The binder covers a mostly helical surface of an excisionase family DNA-binding protein from Mycobacteriaceae. On this surface, tyrosines and aliphatic side chains form a hydrophobic patch, bordered by several arginines, an aspartate and a short loop with exposed backbone.

Target sequence: MGKKITVREVVNTYGIGERTVRRYIADGRLTAYRMGPRLIRLDAEQVEQELIGDPVRGSHDCSA

The starting design is a 90-residue minibinder: HIEAAERFVRSPGAVATVRAITRGLIALVPDSPALRAEARDTGNDAINLIRLIQGDREGEISRRMRRIKILVQIAMFAYLRRKIRRHLAQ

Predicted complex (target, then binder):
């Protein structure tokens, strides 16, 4: 389990807007974890894999 | 590939090119306000990154972090294109 980070840290690290981060959580592209009531965190290593991993190379396969 | 994307990001036409791509994607989904908003946000995020990188003349952003940010933007457009393709196939 990697380092737990906030939505704002994802925004700053990867240069994506907060609306986009929240949209991706709702879409299931990013995984968010409840760490307590109303406390949402993401896993830094998992975020990088979900954002970058295999968007072109064939993971996918969502192309089906 | 990443080297070409880095070169593109520094080019003087980069912002204009991203705007044109974004407008083209928006034009594909006139019936979906949600996809149009996502496309606009995706394009704006990329433009903000281009401006950040072009304005960082002193190299305060490390090369590694710059590459990661660029890769994320490429992946975001790929994801958006897949959502649009899926929408159009319905």
């Amino acid at each position: 389990m990697g380092k737990k980070i906030t939505v704002r840290e994802v925004v700053n690290t990867y240069g994506i807007g907060e609306r986009t981060v929240r949209r991706y959580i709702a879409d299931g592209r990013l995984t968010a974890y409840r760490m307590g009531p109303r406390l949402i965190r993401l896993d830094a290593e998992q975020v990088e894999q979900e954002l970058i991993g295999d968007p072109v190379r064939g993971s996918h396969d969502c192309s089906a | 590939h990443i080297e070409a994307a880095e070169r593109f990001v520094r080019s003087p036409g980069a912002v204009a090119t991203v705007r044109a791509i974004t407008r083209g994607l928006i034009a594909l989904v006139p019936d979906s306000p949600a996809l149009r908003a996502e496309a606009r946000d995706t394009g704006n995020d990329a433009i903000n990154l281009i401006r950040l990188i072009q304005g960082d003349r002193e190299g305060e952003i490390s090369r590694r972090m710059r590459r990661i940010k660029i890769l994320v933007q490429i992946a975001m457009f790929a994801y958006l294109r897949r959502k649009i393709r899926r929408h159009l196939a319905q």

All complexes described here are models, and the outcomes drawn from them are predictions rather than measurements.

Helix 3 of the starting binder offers three acidic residues: E38 lies against target R23, D41 forms salt bridges with target R19 and R23, and D45 hydrogen bonds to target T20 and the backbone of G17. Helix 4 runs across the hydrophobic patch, from binder M65 on target T13 to a salt bridge between binder K83 and target D27. Each variant edits the baseline, meaning the best design so far, and is compared with it.

The first variant is E38K+Y79F. Binder E38 rests on target R23, near the like charge of D27, while binder Y79 lies against target Y24 and R29 and hydrogen bonds to D27. The pair is strongly disfavored by the calculation. The binder cannot be placed reliably, so there are no new contacts to read. A lysine beside R23 and the loss of the tyrosine hydroxyl are both plausible costs, but this variant cannot separate them.

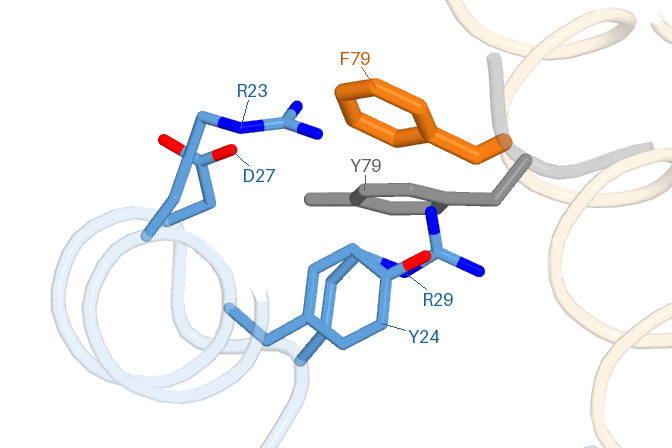
Y79F is shown with target R23, Y24, D27 and R29, with the old side chain in gray, the new one in orange and target residues in blue. The close-ups each come from a single predicted structure, whose polar contacts are dashed; a bond that most other predictions lack is treated as absent in the text.

Y79H changes only that tyrosine, with its contacts to target Y24, D27 and R29. The calculation has no clear preference, and the baseline stays. Histidine still lies against Y24 and R29, and it hydrogen bonds to R29 instead of D27. A smaller ring with a polar edge can apparently do much the same job.

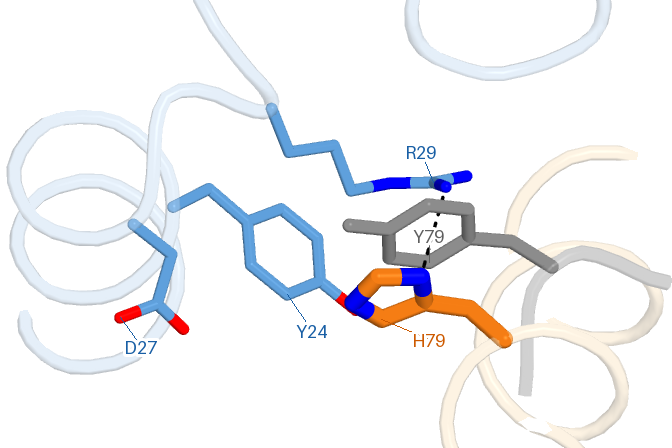
Y79H is shown with target Y24, D27 and R29.

I68S+K69S shortens two residues that rest on target Y14, of which K69 also hydrogen bonds to the backbone of target N12 and T13. The calculation strongly disfavors this variant, and no dependable binding arrangement emerges. Serines are probably too short to cover the tyrosine or reach that backbone, though the share of each edit is unknown.

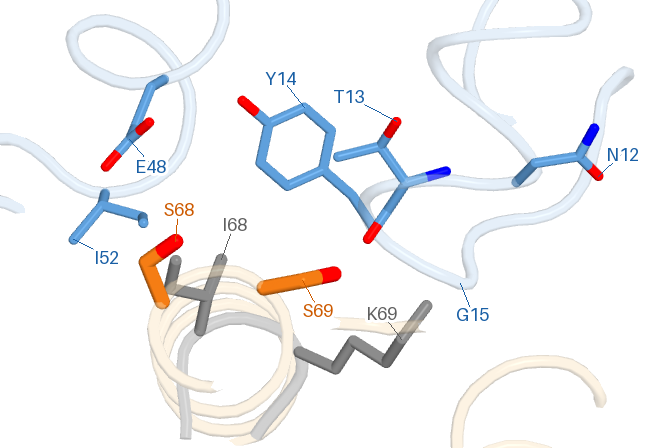
I68S+K69S is laid onto the earlier design's pose, near target N12, T13, Y14 and G15.

A75S adds a hydroxyl to an alanine that only grazes target R29 and L51. The edit is favored by the calculation and enters the baseline. S75 hydrogen bonds to R29 and to the backbone of L51. The likely gain is that a nearly idle position now satisfies polar groups at the edge of the hydrophobic patch, with little added bulk.

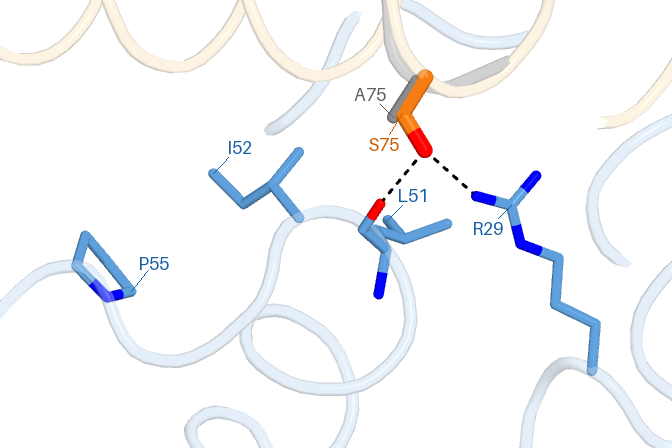
A75S is shown with target R29, L51, I52 and P55.

L71D+S75V replaces a leucine lying on target I52 and the serine just bonded to target R29 and L51. This combination is heavily disfavored. D71 finds no lasting partner, V75 only brushes R29 and L51, and binder V72 loses its contact with L51. Putting a charge beside a hydrophobic side chain and removing the serine's hydrogen bonds could each contribute.

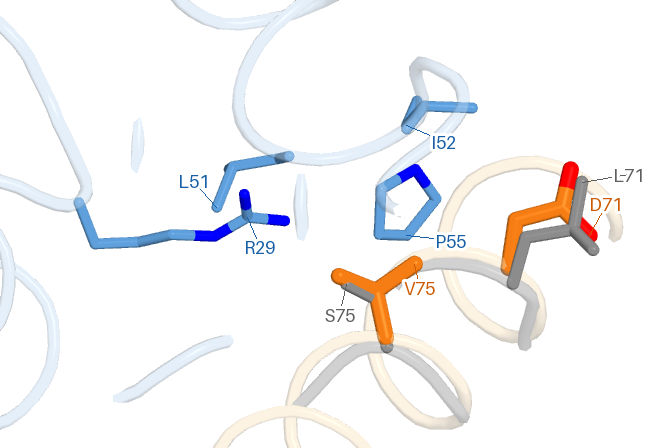
L71D+S75V is shown with target R29, L51, I52 and P55, with the old binder laid onto the new pose.

S75F exchanges the same serine, partner of target R29 and L51, for an aromatic ring. The calculation disfavors it. F75 settles against target I52 and binder M76 gains a contact with target T20, but the serine's hydrogen bonds are gone. The added packing seems not to repay the loss of a polar group here.

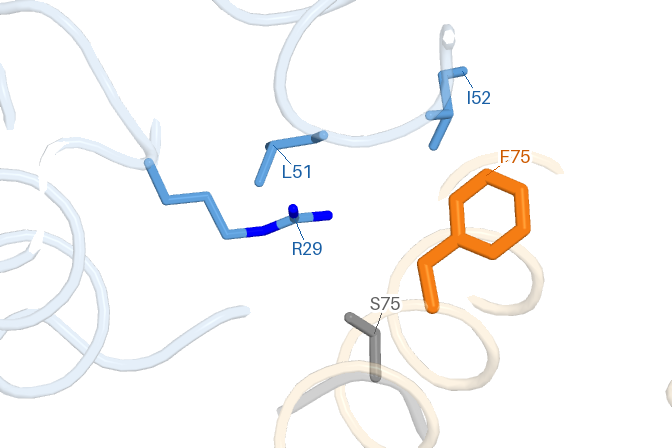
S75F is shown with target R29, L51 and I52.

E38R+M76I reverses the charge next to target R23 and D27 and alters a methionine lying on target I16 and Y24. The variant is disfavored by the calculation. I76 keeps the methionine's partners. R38 forms a salt bridge with D27 but sits against the like charge of R23, and binder K83 loses its own bridge to D27. The arginine may merely trade one bridge for another while adding repulsion, although a cost from the branched isoleucine cannot be excluded.

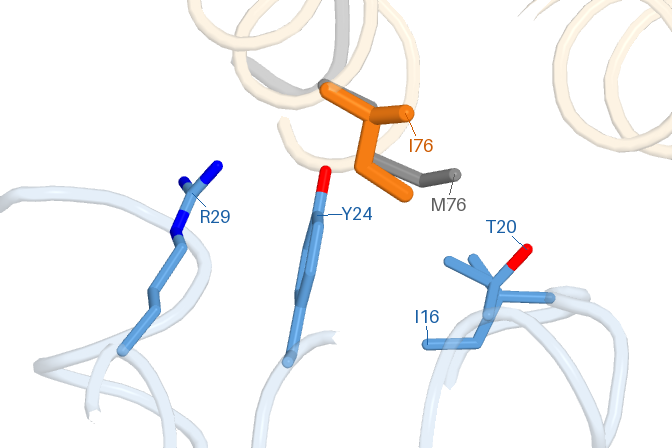
M76I is shown with target I16, T20, Y24 and R29.

V72T+Q73N edits the middle of helix 4. V72 sits against target Y14, L51 and I52. Q73, which bonds to the target G15 backbone in the starting model, only skims Y14, G15 and I16 in the current baseline. The calculation favors the pair, and both edits are carried forward. T72 keeps only the Y14 contact, N73 has no consistent partner, and binder K69 gains a contact with G15. These contacts do not readily explain the gain, and neither edit can be credited alone.

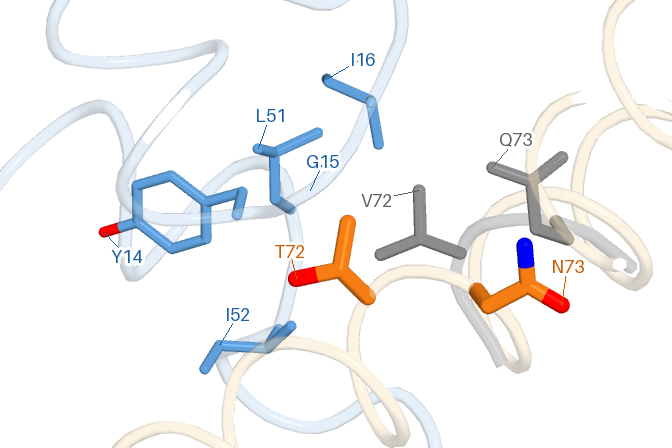
V72T+Q73N is shown with target Y14, G15, I16, L51 and I52.

S75D+M76N replaces the serine bonded to target R29 and L51, together with the methionine on target I16 and Y24. It is strongly disfavored by the calculation, which yields no trustworthy pose. Aspartate cannot donate a hydrogen bond to a backbone carbonyl as serine can, and asparagine brings a polar amide to a hydrophobic spot. Either or both may be responsible.

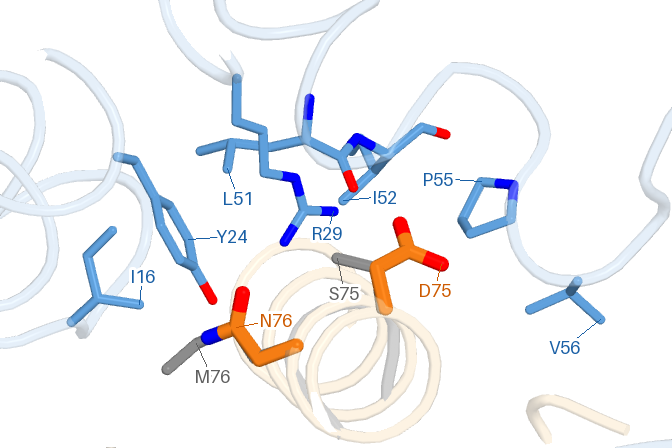
S75D+M76N is laid onto the earlier design's pose, near target I16, Y24, R29 and L51.

S75K puts a long, positive side chain in place of the hydroxyl that links target R29 and L51. It is neither favored nor disfavored to any clear degree, so serine stays. K75 lies along target L51 and I52. Its flexible stem may recover in packing what is lost in hydrogen bonds, adapting to the site in a way that the rigid phenylalanine may not.

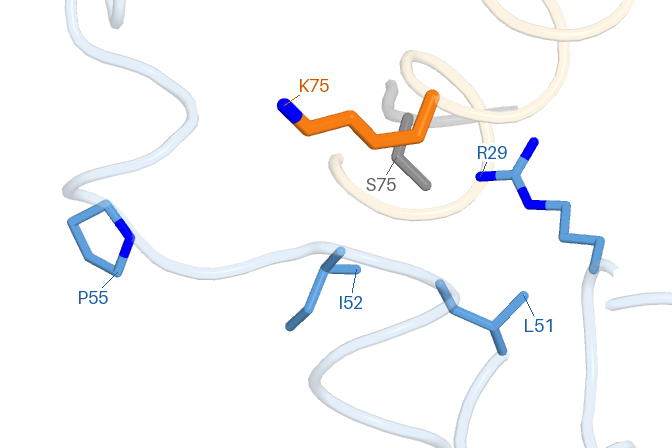
S75K is shown with target R29, L51, I52 and P55.

Y79E substitutes an acid for the ring that rests on target Y24 and R29 and bonds to D27. The calculation disfavors the change. E79 touches only R29, without forming a salt bridge. Since histidine is tolerated without the D27 bond, the likelier costs are the lost packing on Y24 and a negative charge in the neighborhood of D27.

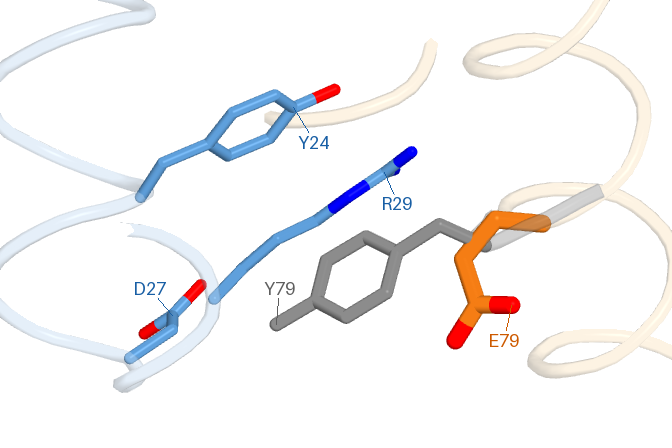
Y79E is shown with target Y24, D27 and R29.

K69I replaces the lysine that lies across target Y14 and G15 and bonds to the backbone of N12 and T13. This edit is disfavored by a wide margin. I69 retains only Y14, and binder M65 comes away from T13. The lysine's amine probably caps the free carbonyls at the end of a target helix, which a hydrocarbon side chain cannot do.

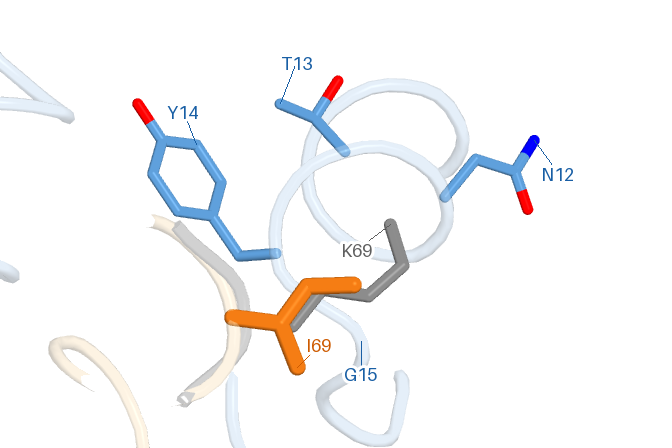
K69I is shown with target N12, T13, Y14 and G15.

Y79K places a positive charge where the tyrosine meets target Y24, D27 and R29. The calculation strongly disfavors it. K79 keeps none of the ring's interactions and ends up near the like charge of R29. Repulsion on top of lost packing would explain why it fares worse than glutamate.

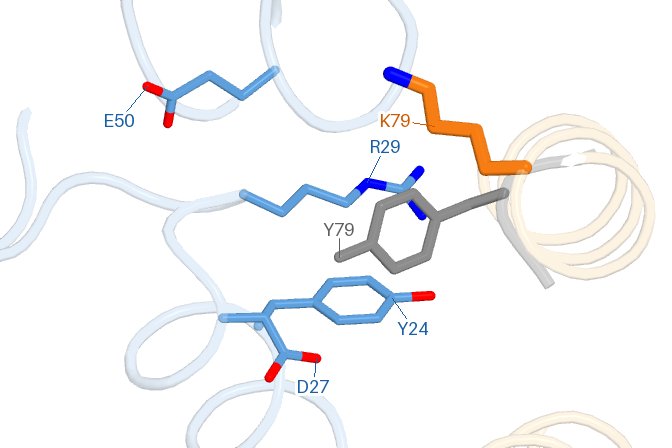
Y79K is shown with target Y24, D27, R29 and E50.

E38M+D41N neutralizes two acids on helix 3: E38, against target R23 and near D27, and D41, salt bridged to target R19 and R23. The pair is disfavored by the calculation. M38 still rests on R23, whereas N41 makes only glancing contact with R19 and T20. The lost salt bridges are the most plausible cause, though D41N is not tested alone.

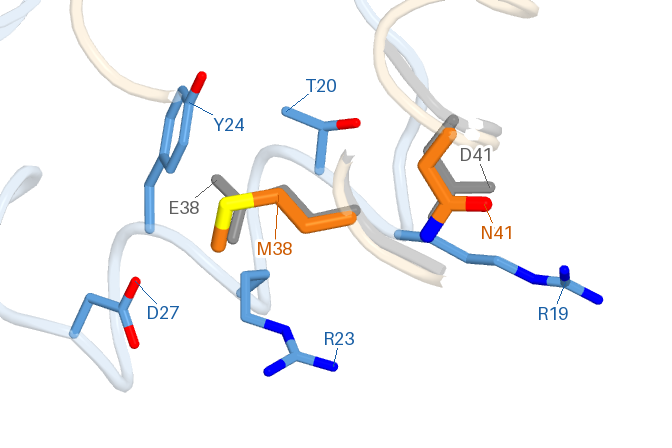
E38M+D41N is shown with target R19, T20, R23, Y24 and D27.

I68Q makes a polar residue of the isoleucine lying on target Y14. The calculation rates it about level with the baseline, which is kept. Q68 stays on Y14 and adds a hydrogen bond to target E48, while binder M65 and K69 lose their contacts with target T13 and G15, respectively. The gain and losses may cancel, and the position evidently need not be strictly hydrophobic.

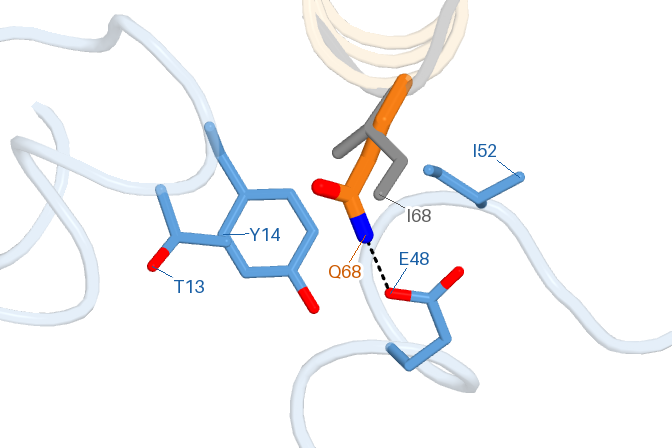
I68Q is shown with target T13, Y14, E48 and I52.

M76A cuts the methionine on target I16 and Y24 back to a methyl group. It is favored by the calculation and joins the baseline. A76 itself hardly reaches target Y24 and R29, but its neighbors gain: T72 meets target I16, N73 hydrogen bonds to the target G15 backbone, and Y79 rests against target D27. Removing bulk probably lets helix 4 seat more closely, which the larger isoleucine and asparagine may not allow.

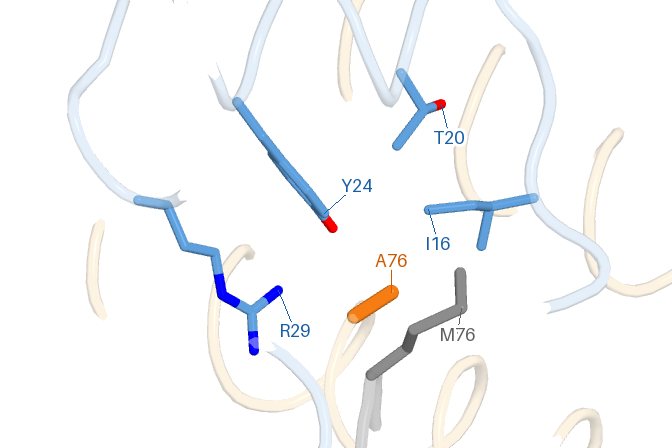
M76A is shown with target I16, T20, Y24 and R29.

K69E reverses the charge of the lysine that bonds to the backbone of target N12 and T13 and covers Y14 and G15. The calculation disfavors the reversal. E69 still covers Y14 and G15, but the backbone bonds vanish and binder M65 loses T13. With the residue's own packing preserved, the result points to the amine as the important feature.

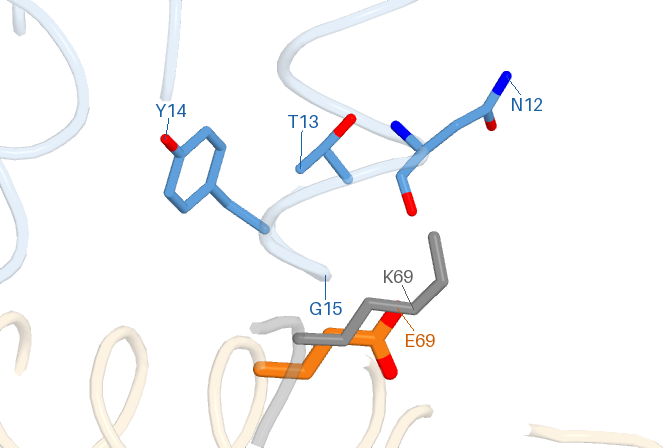
K69E is shown with target N12, T13, Y14 and G15.

The best design overall is V72T+Q73N+A75S+M76A, which the calculation strongly favors over the start and models with a confident interface.

Final sequence: HIEAAERFVRSPGAVATVRAITRGLIALVPDSPALRAEARDTGNDAINLIRLIQGDREGEISRRMRRIKILTNISAFAYLRRKIRRHLAQ

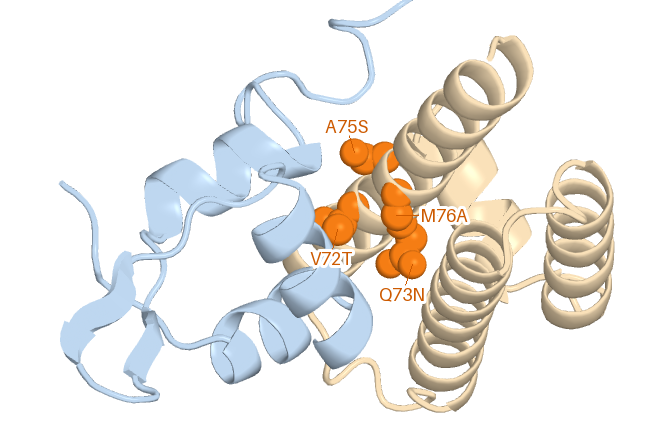
The whole final complex is shown with the target in pale blue, the binder in pale orange and the side chains that differ from the start as orange spheres.

Against this target, the predictions favor a helix that lies close to the hydrophobic patch and bonds to the polar groups around it. At one end, binder position 69 does best as a lysine reaching the backbone of target N12 and T13. At the other, position 79 prefers a ring with a polar edge, tyrosine or histidine, against target Y24 and R29. Between them, the calculation favors a small alanine at 76, a hydrogen-bonding serine at 75 (lysine does about as well), and T72 with N73 as a pair. Position 68 can cover target Y14 with either isoleucine or glutamine. The best model also keeps L71 on target I52, K83 paired with target D27, D45 bonded to target G17 and T20, and D41 bridging target R19 and R23, though none of these is varied alone.

The predictions argue against isoleucine or glutamate at 69, a charged, ringless side chain at 79, phenylalanine at 75 and the bulk of methionine at 76. On the less certain evidence of paired edits, they also discourage acids at 71 or 75, and neutralizing or reversing the helix 3 charges that face the target's arginines.